The target is a sensor histidine kinase from Actinomycetes, or possibly a single domain of one. The site was a mostly helical surface, with a strip of hydrophobic side chains bordered by charged and polar ones, and the starting binder was a 64-residue minibinder that met it with two helices.

Target sequence: ELDHAAAEAGRLIDDLREVAWRIYPSVLDEQGLAAALRGLSAHTVVPLQLDIDLDHEPPPEVAAATYFVVAESVTNAAKHSGAEQVSITVRTTPGTITATVHDNGRGGADPGGAGLTGLRWRVAALDGTLDVHSPTGGPTVLTAELPCAS

Starting binder: NPSPAELAAMARQYRKDLRLIDRGIRVFQAALDPDSPDADDIRAYIRYLRWLKRQVQAHLRRVQ

A model of the two together, with the target as the first chain:
């Protein structure tokens, strides 16, 4: 019965995570990118270290792309890498927003895989770049840079 | 540009989401033991679920 109750709680948390994915654009519109990223840590099973330093709120399309890259990267780390921790840095610099996601998992991510190809396309549509370093044995480091005029 | 049928489907999904969130709040409230080392984490998750509920309610209002 304890195993059954724990499994039901775990599935409930997973289902609630899917609700959050459906509404993420509204969070960005109402509360901004930093709030949305901090909310992400509340529903992931892997501990997140967040270092967010935004001089300004980025334009909505840039904020959405940044959030999406981080959220998908965290989801991949939690599901596939065996990581015990994920470190996230999101910073503005003049003309640019940079998101770095570092996991201490097993690495070996396929840079040409369908998931990473989708992320590259979304970032490229905003004239950004996506770099992935994921040697076998780890770590995996993903860096997105997006133009971000204030 | 959603059609009326798409809006109705979205509304049905949001109502399902609200029921799920309410169940989550009840489950974690019932699990809350103020003397447990997990109590602060459970309180934080309940606060998050209440925030999530408000977001889904706002979405539902836009499609009804």
């Amino acid at each position: 019965e304890l195993d059954h109750a724990a499994a039901e709680a775990g599935r409930l948390i997973d289902d609630l995570r899917e609700v959050a994915w459906r509404i993420y654009p509204s969070v960005l519109d109402e509360q901004g990118l930093a709030a949305a990223l901090r909310g992400l840590s509340a529903h992931t099973v892997v501990p997140l270290q967040l270092d967010i330093d935004l001089d300004h709120e980025p334009p909505p399309e840039v904020a959405a792309a940044t959030y999406f890259v981080v959220a998908e990267s965290v989801t991949n780390a939690a599901k596939h890498s065996g990581a015990e921790q994920v470190s996230i840095t999101v910073r503005t610099t003049p003309g640019t927003i940079t998101a770095t996601v570092h996991d201490n998992g097993r690495g070996g991510a396929d840079p040409g895989g369908a998931g990473l190809t989708g992320l590259r396309w979304r970032v490229a549509a905003l004239d950004g770049t996506l770099d992935v370093h994921s040697p076998t044995g780890g770590p995996t480091v993903l860096t997105a840079e997006l133009p971000c005029a204030s | 540009n959603p059609s009326p049928a798409e809006l109705a489907a979205m509304a049905r999904q949001y109502r399902k989401d609200l029921r799920l969130i309410d169940r989550g709040i009840r489950v974690f409230q019932a699990a809350l033991d103020p003397d447990s080392p997990d109590a602060d984490d459970i309180r934080a998750y309940i606060r998050y679920l209440r925030w999530l509920k408000r977001q889904v309610q706002a979405h539902l209002r836009r499609v009804q």

All structures and binding outcomes described here were computed predictions, not measurements.

On the binder's first helix, L20, I21, V27 and F28 covered the patch around target L12, I13 and L16, while D17 formed a salt bridge with target R22. On the second, Y48 and W51 met target H43 and V27, L52 and V56 lay around target I23, and R62 paired with target E30.

## Variant 1: F28Y/Y45H/V56R

The combination F28Y/Y45H/V56R was computed to be unfavorable, and the starting design stayed in place. Binder F28 had rested on target I13, Y45 had grazed target I13 and L16, and V56 had covered target I23. The variant could not be placed reliably on the target. A charged arginine facing a hydrophobic side chain was a plausible cause, although the other mutations may have contributed.

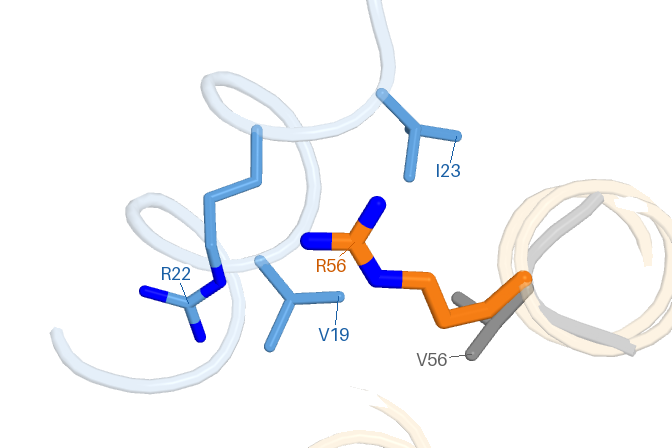
V56R with the variant overlaid on the earlier pose, showing the old side chain in gray, the new one in orange, and target V19, R22 and I23 in blue. In every panel, a dashed line is a polar contact in that particular model; a bond that most other predictions lack is treated as absent in the text.

## Variant 2: P4S/V27M/H59Q

With P4S/V27M/H59Q, predicted binding was essentially unchanged, so nothing was carried forward. Binder M27 kept the valine's contact with target L12 and reached target A9. Binder Q59 lay against target I23 and S26, as the histidine had, and added a hydrogen bond to that serine. Position 4 stayed outside the interface. The added contacts brought no evident net benefit.

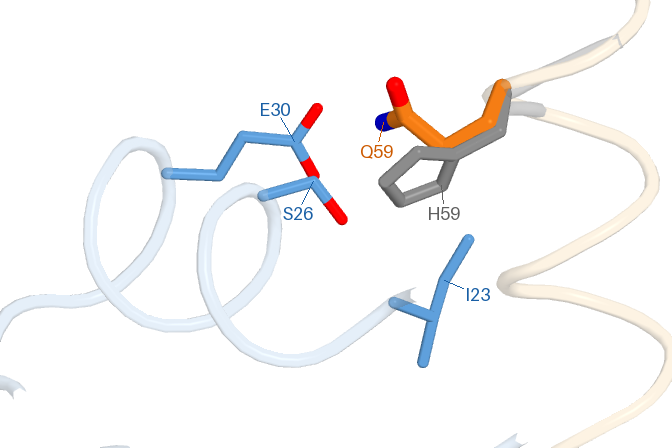
H59Q beside target I23, S26 and E30, with the old binder overlaid on the new pose.

## Variant 3: R23M

The single mutation R23M was computed to be about neutral and was not kept. On the binder's first helix, R23 had only brushed target L12, and the methionine made no consistent contact. Although the pose shifted, the result suggested that this arginine contributed little.

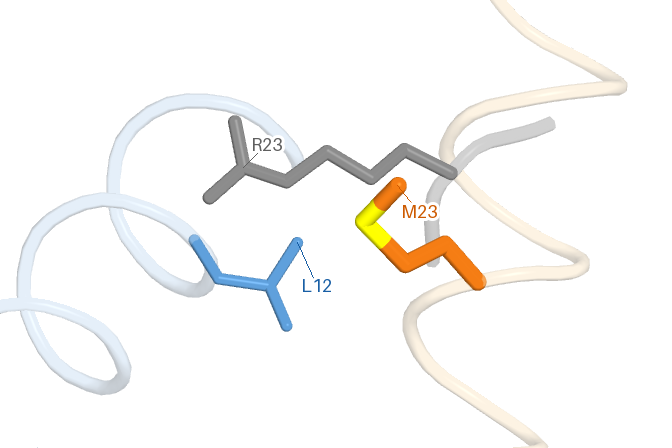
R23M shown with target L12.

## Variant 4: Q13G/H59R/R62K

Q13G/H59R/R62K gave neither a predicted gain nor a loss, leaving the start as the best design so far. Glycine removed the contact between binder position 13 and target R22. In a shifted pose, binder R59 traded target I23 for target V27, stayed on target S26 and formed a salt bridge with target E30, which also paired with binder K62. Lost packing and new charge pairing may have offset each other.

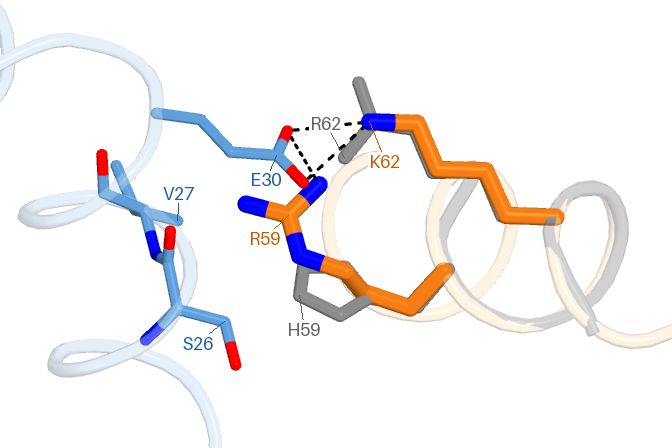
H59R and R62K near target S26, V27 and E30, with the old binder overlaid on the new pose.

## Variant 5: D41E/A58R/H59Q

After D41E/A58R/H59Q the modelled interface improved, and this variant became the best design so far. All three mutations lay on the second helix. Binder Q59 retained the packing against target I23 and S26 and hydrogen bonded to target E30. R58, unlike the alanine, just reached target E30 and Q31, while position 41 remained out of contact.

The pose also moved, bringing binder Q55 onto target V27 and taking binder L52 off target I23. A better polar match around target E30 may have helped, but H59Q had also appeared in a neutral variant and could not be credited alone.

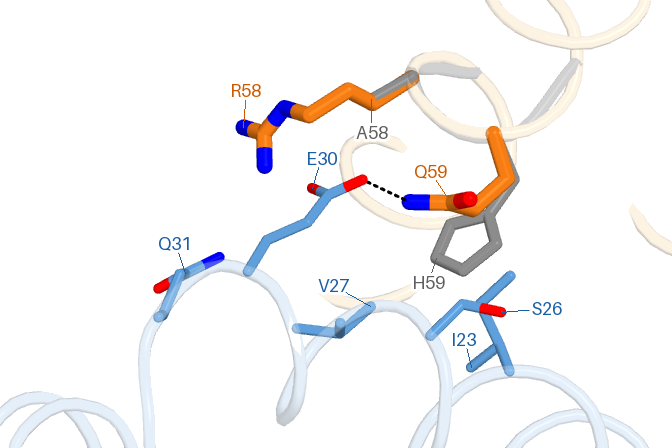
H59Q and A58R with target I23, S26, V27, E30 and Q31, the old binder overlaid on the new pose.

## Variant 6: V27M

Made alone, V27M left predicted binding about the same and was not adopted. The binder's methionine sat on target L12 just as the valine had. Elsewhere, binder R23 settled against target L12, and binder W51 exchanged target Y24 for target G39. Either hydrophobic side chain seemed adequate at position 27.

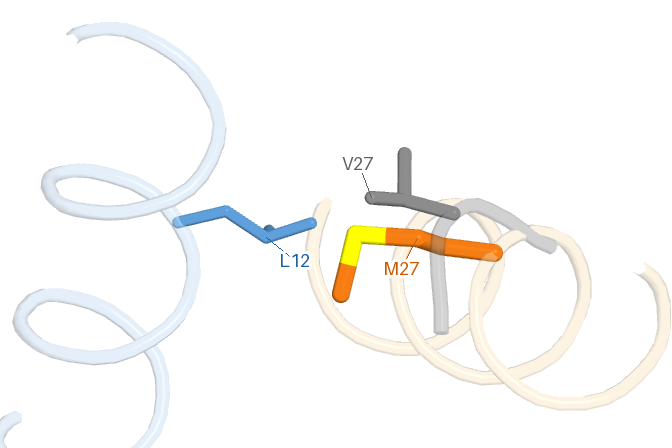
Binder mutation V27M next to target L12.

## Variant 7: Y45D

Y45D produced a predicted gain and was carried forward. The tyrosine on the binder's second helix had only skimmed target I13 and L16, whereas the aspartate formed a salt bridge with target K79. Binder I21 also gained packing against target V19. Because this mutation came alone, the gain belonged to it, probably because a poorly used aromatic ring gave way to a negative charge within reach of a lysine.

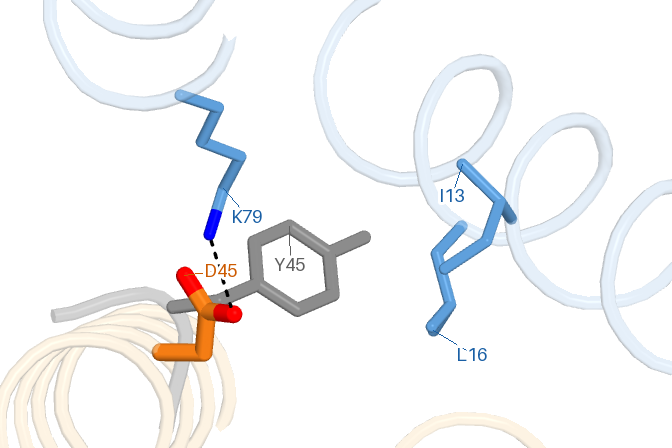
Y45D with target I13, L16 and K79.

## Variant 8: R23F/R47L/R58N

R23F/R47L/R58N was predicted to impair binding and was dropped. Binder F23 sat more fully on target L12 than the arginine had. However, binder L47 could not replace the hydrogen bond from R47 to the backbone of target A42, and N58 lost the light touch on target E30. Binder I21 also left target V19. The polar contacts may have been worth more than the new packing, and removing three arginines may have reduced attraction to the target's acidic residues.

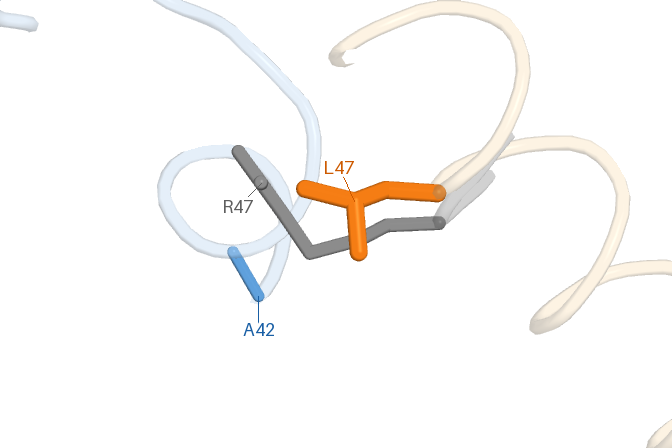
R47L shown with target A42.

## Variant 9: D17I/V56A/R62L

For D17I/V56A/R62L the predicted loss was large, and the variant was discarded. No dependable pose emerged. The mutations removed the binder's salt bridges from D17 to target R22 and from R62 to target E30, and shortened the side chain that had covered target I23. Nonpolar residues cannot pair with those charges, which likely mattered, though the separate costs were unknown.

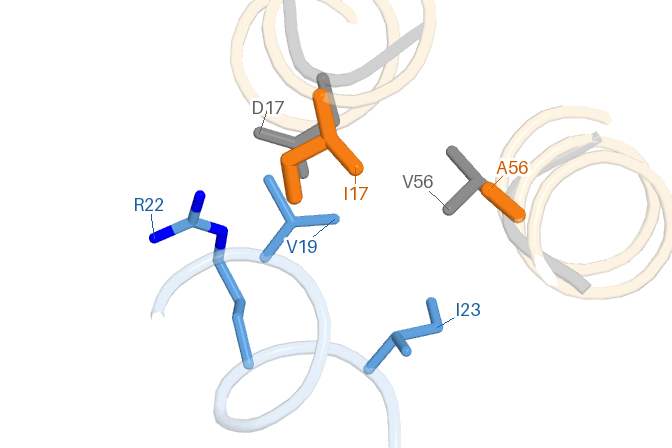
D17I and V56A near target V19, R22 and I23, with the variant overlaid on the earlier pose.

## Variant 10: L52I

On its own, L52I was computed to be unfavorable, so the leucine stayed. Binder L52 had lain against target V19 and A20, in the middle of the hydrophobic strip. Isoleucine kept target A20 but met target Y24 in place of V19. The two side chains are the same size, but isoleucine branches closer to the backbone, which suggested that shape mattered here as well as hydrophobicity.

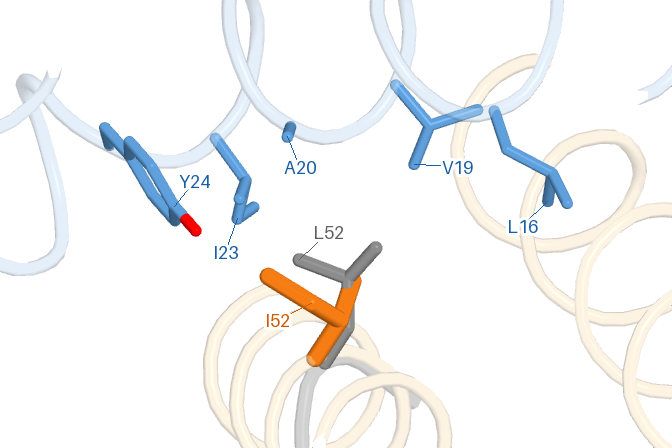
L52I among target L16, V19, A20, I23 and Y24.

## Variant 11: D17F/W51H/Q55A

With D17F/W51H/Q55A the modelled interface deteriorated sharply, and none of the mutations was kept. Binder D17 had paired with target R22, W51 had spread across target Y24, V27 and H43, and Q55 had rested on target V27. The variant had no trustworthy placement. The missing charge, the smaller side chains on the second helix, or both could have been responsible.

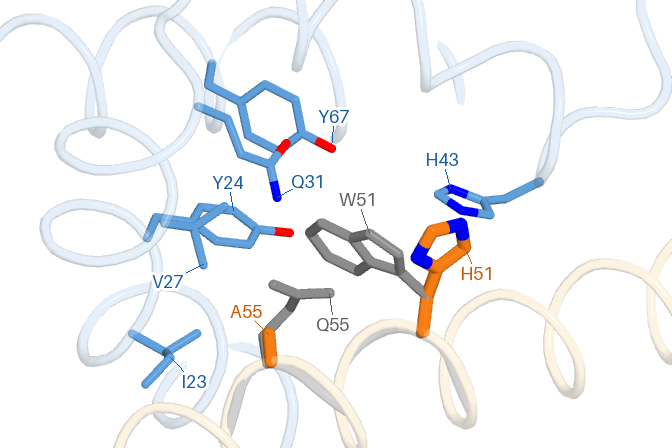
W51H and Q55A with target I23, Y24, V27, Q31, H43 and Y67, the variant overlaid on the earlier pose.

## Variant 12: Y48I

Y48I was predicted to impair binding severely and was rejected. The binder's tyrosine had hydrogen bonded to target Y24 while leaning on target H43. Isoleucine made only glancing contact with target H43 and T75. Binder W51 gained target Y67, but binder I21, F28 and R47 lost their respective contacts with target V19, I13 and A42. Such widespread changes suggested that the ring and its hydroxyl helped seat both helices.

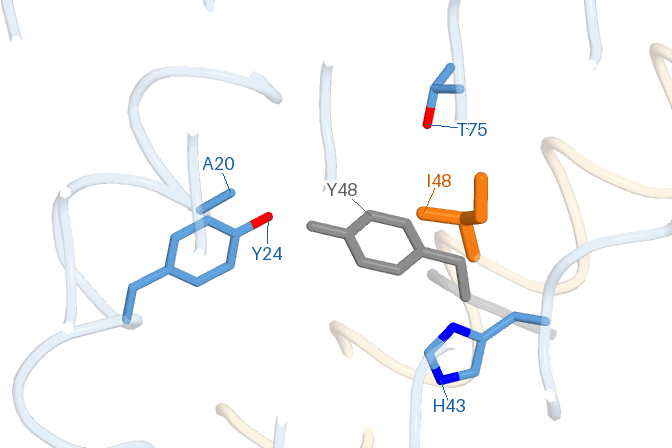
Y48I with target A20, Y24, H43 and T75.

## Variant 13: I21Y/R47Y/Q55V

The mutations I21Y/R47Y/Q55V brought a large predicted loss and went no further. Beforehand, binder I21 had touched target V19, R47 had bonded to the backbone of target A42, and Q55 had lain on target V27. Afterwards, the binder's position was too uncertain to assign contacts. Crowding at position 21 and loss of the backbone hydrogen bond were both possible explanations.

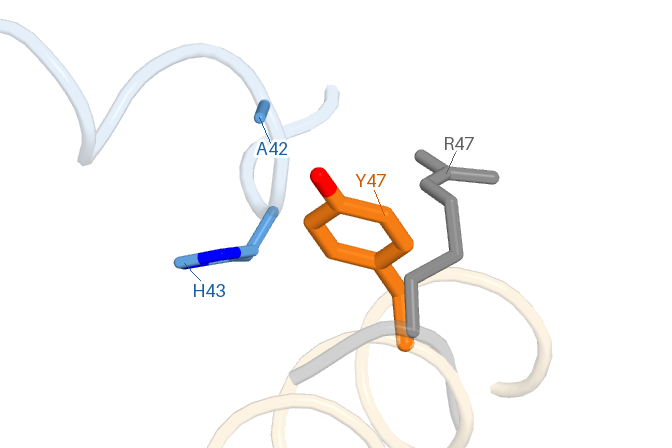
R47Y near target A42 and H43, with the variant overlaid on the earlier pose.

## Variant 14: L20F

L20F was computed to be strongly unfavorable, and the leucine was retained. On the binder's first helix, L20 had nestled among target L12, D15 and L16. Phenylalanine only grazed those residues and target V19. The larger, rigid ring apparently could not settle into the same space, so added bulk gave looser packing.

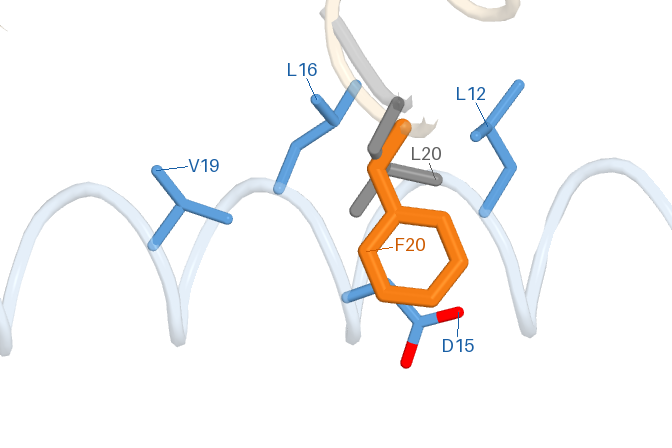
L20F with target L12, D15, L16 and V19.

## Variant 15: Q13D/G24M/V56F

Following Q13D/G24M/V56F, the modelled interface deteriorated greatly, and the variant was set aside. Binder M24 pressed on target L12, where glycine had made little contact, F56 reached target V19 as well as I23, and binder R23 gained a salt bridge with target E8. Against this, binder D13 lost the glutamine's contact with target R22, and binder L20 came away from target L12 and L16. The bulkier residues may have propped the first helix off its hydrophobic patch.

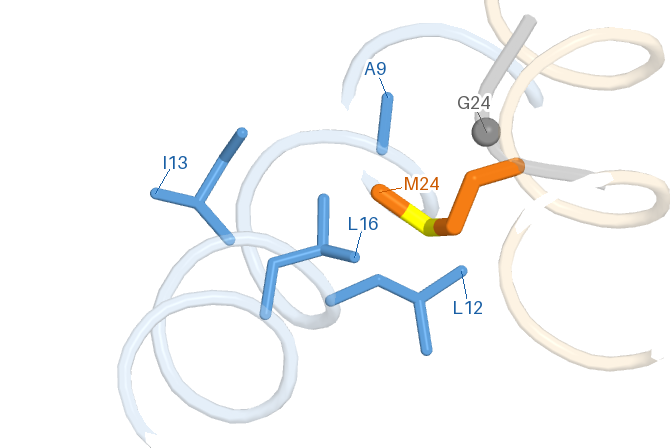
G24M with target A9, L12, I13 and L16.

## Variant 16: V27M/F28H/V56M

V27M/F28H/V56M was predicted to improve binding and became the best design so far. Binder M27 spanned target A9, L12 and I13, while H28 gave up the phenylalanine's contact with target I13. Binder M56 covered target I23 as the valine had. Elsewhere, binder R23 gained packing on target L12 and binder L20 lost target L16.

Since V27M alone had been neutral in an earlier background, the gain probably involved the other mutations. The smaller histidine may have made room for M27, or the flexible M56 may have fitted better.

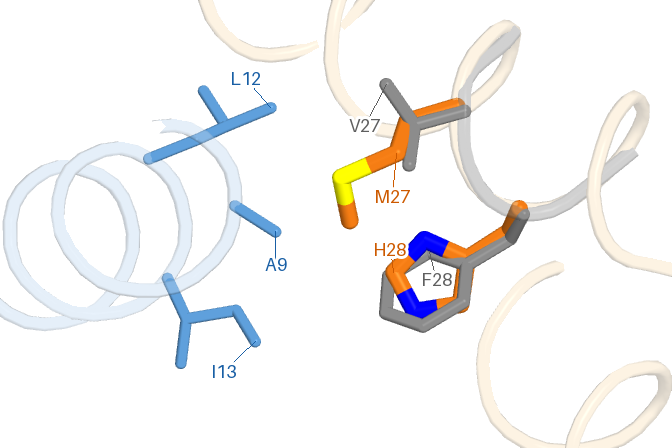
V27M and F28H with target A9, L12 and I13.

## Variant 17: L52F/Q55N/M56R

L52F/Q55N/M56R was computed to be highly unfavorable, leaving the best design so far unchanged. Binder L52 had sat on target A20, Q55 had touched target V27 and hydrogen bonded to target Q31, and M56 had covered target I23. No reliable pose was found, as with the earlier variant carrying R56. Charge on the hydrobic strip was again a suspect, but so were the bulkier F52 and the shorter N55.

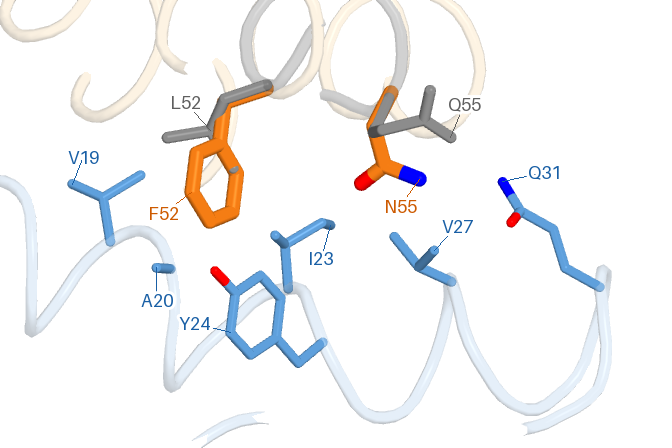
L52F and Q55N with target V19, A20, I23, Y24, V27 and Q31, the variant overlaid on the earlier pose.

## The resulting design

Variant 16 was the best overall, carrying V27M/F28H/D41E/Y45D/V56M/A58R/H59Q. It represented a large predicted gain over the start, and its interface was modelled with confidence.

Final binder: NPSPAELAAMARQYRKDLRLIDRGIRMHQAALDPDSPDADEIRADIRYLRWLKRQMQRQLRRVQ

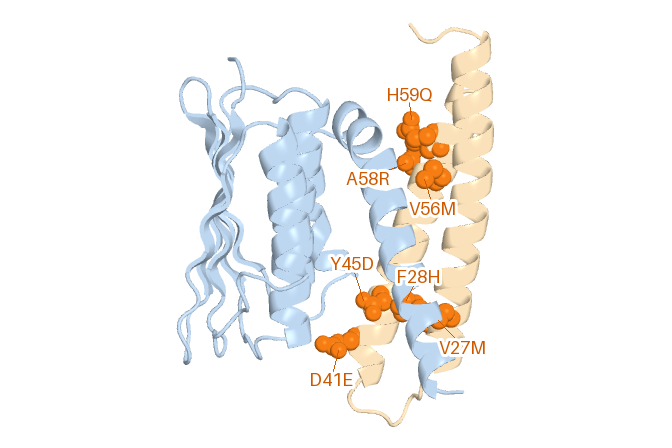
The whole final complex, with the target in pale blue, the binder in pale orange and side chains that differ from the start as orange spheres.

## What the predictions favored

The predictions favored aliphatic side chains of suitable shape along the target's hydrophobic strip. Single mutations supported leucine at binder position 20, against target L12 and D15, and at 52, against target A20. They also supported tyrosine at 48 for target Y24 and H43, and aspartate at 45 for target K79.

Evidence for the remaining positions came mostly from contacts and combined mutations. The preferred binder placed M27 over target A9, L12 and I13, I21 on target V19, M56 on target I23, and W51 across target Y24, V27 and H43. Around this core it matched polar partners: D17 with target R22, R47 with the backbone of target A42, Q55 with target Q31, and Q59 and R62 with target E30.

The clearest things to avoid in the binder were phenylalanine at 20 and isoleucine at 48 or 52. With less certainty, the predictions also disfavored arginine at 56, added bulk at 21 or 24, shorter side chains at 55, and hydrophobic replacements for the charged residues at 17, 47 and 62.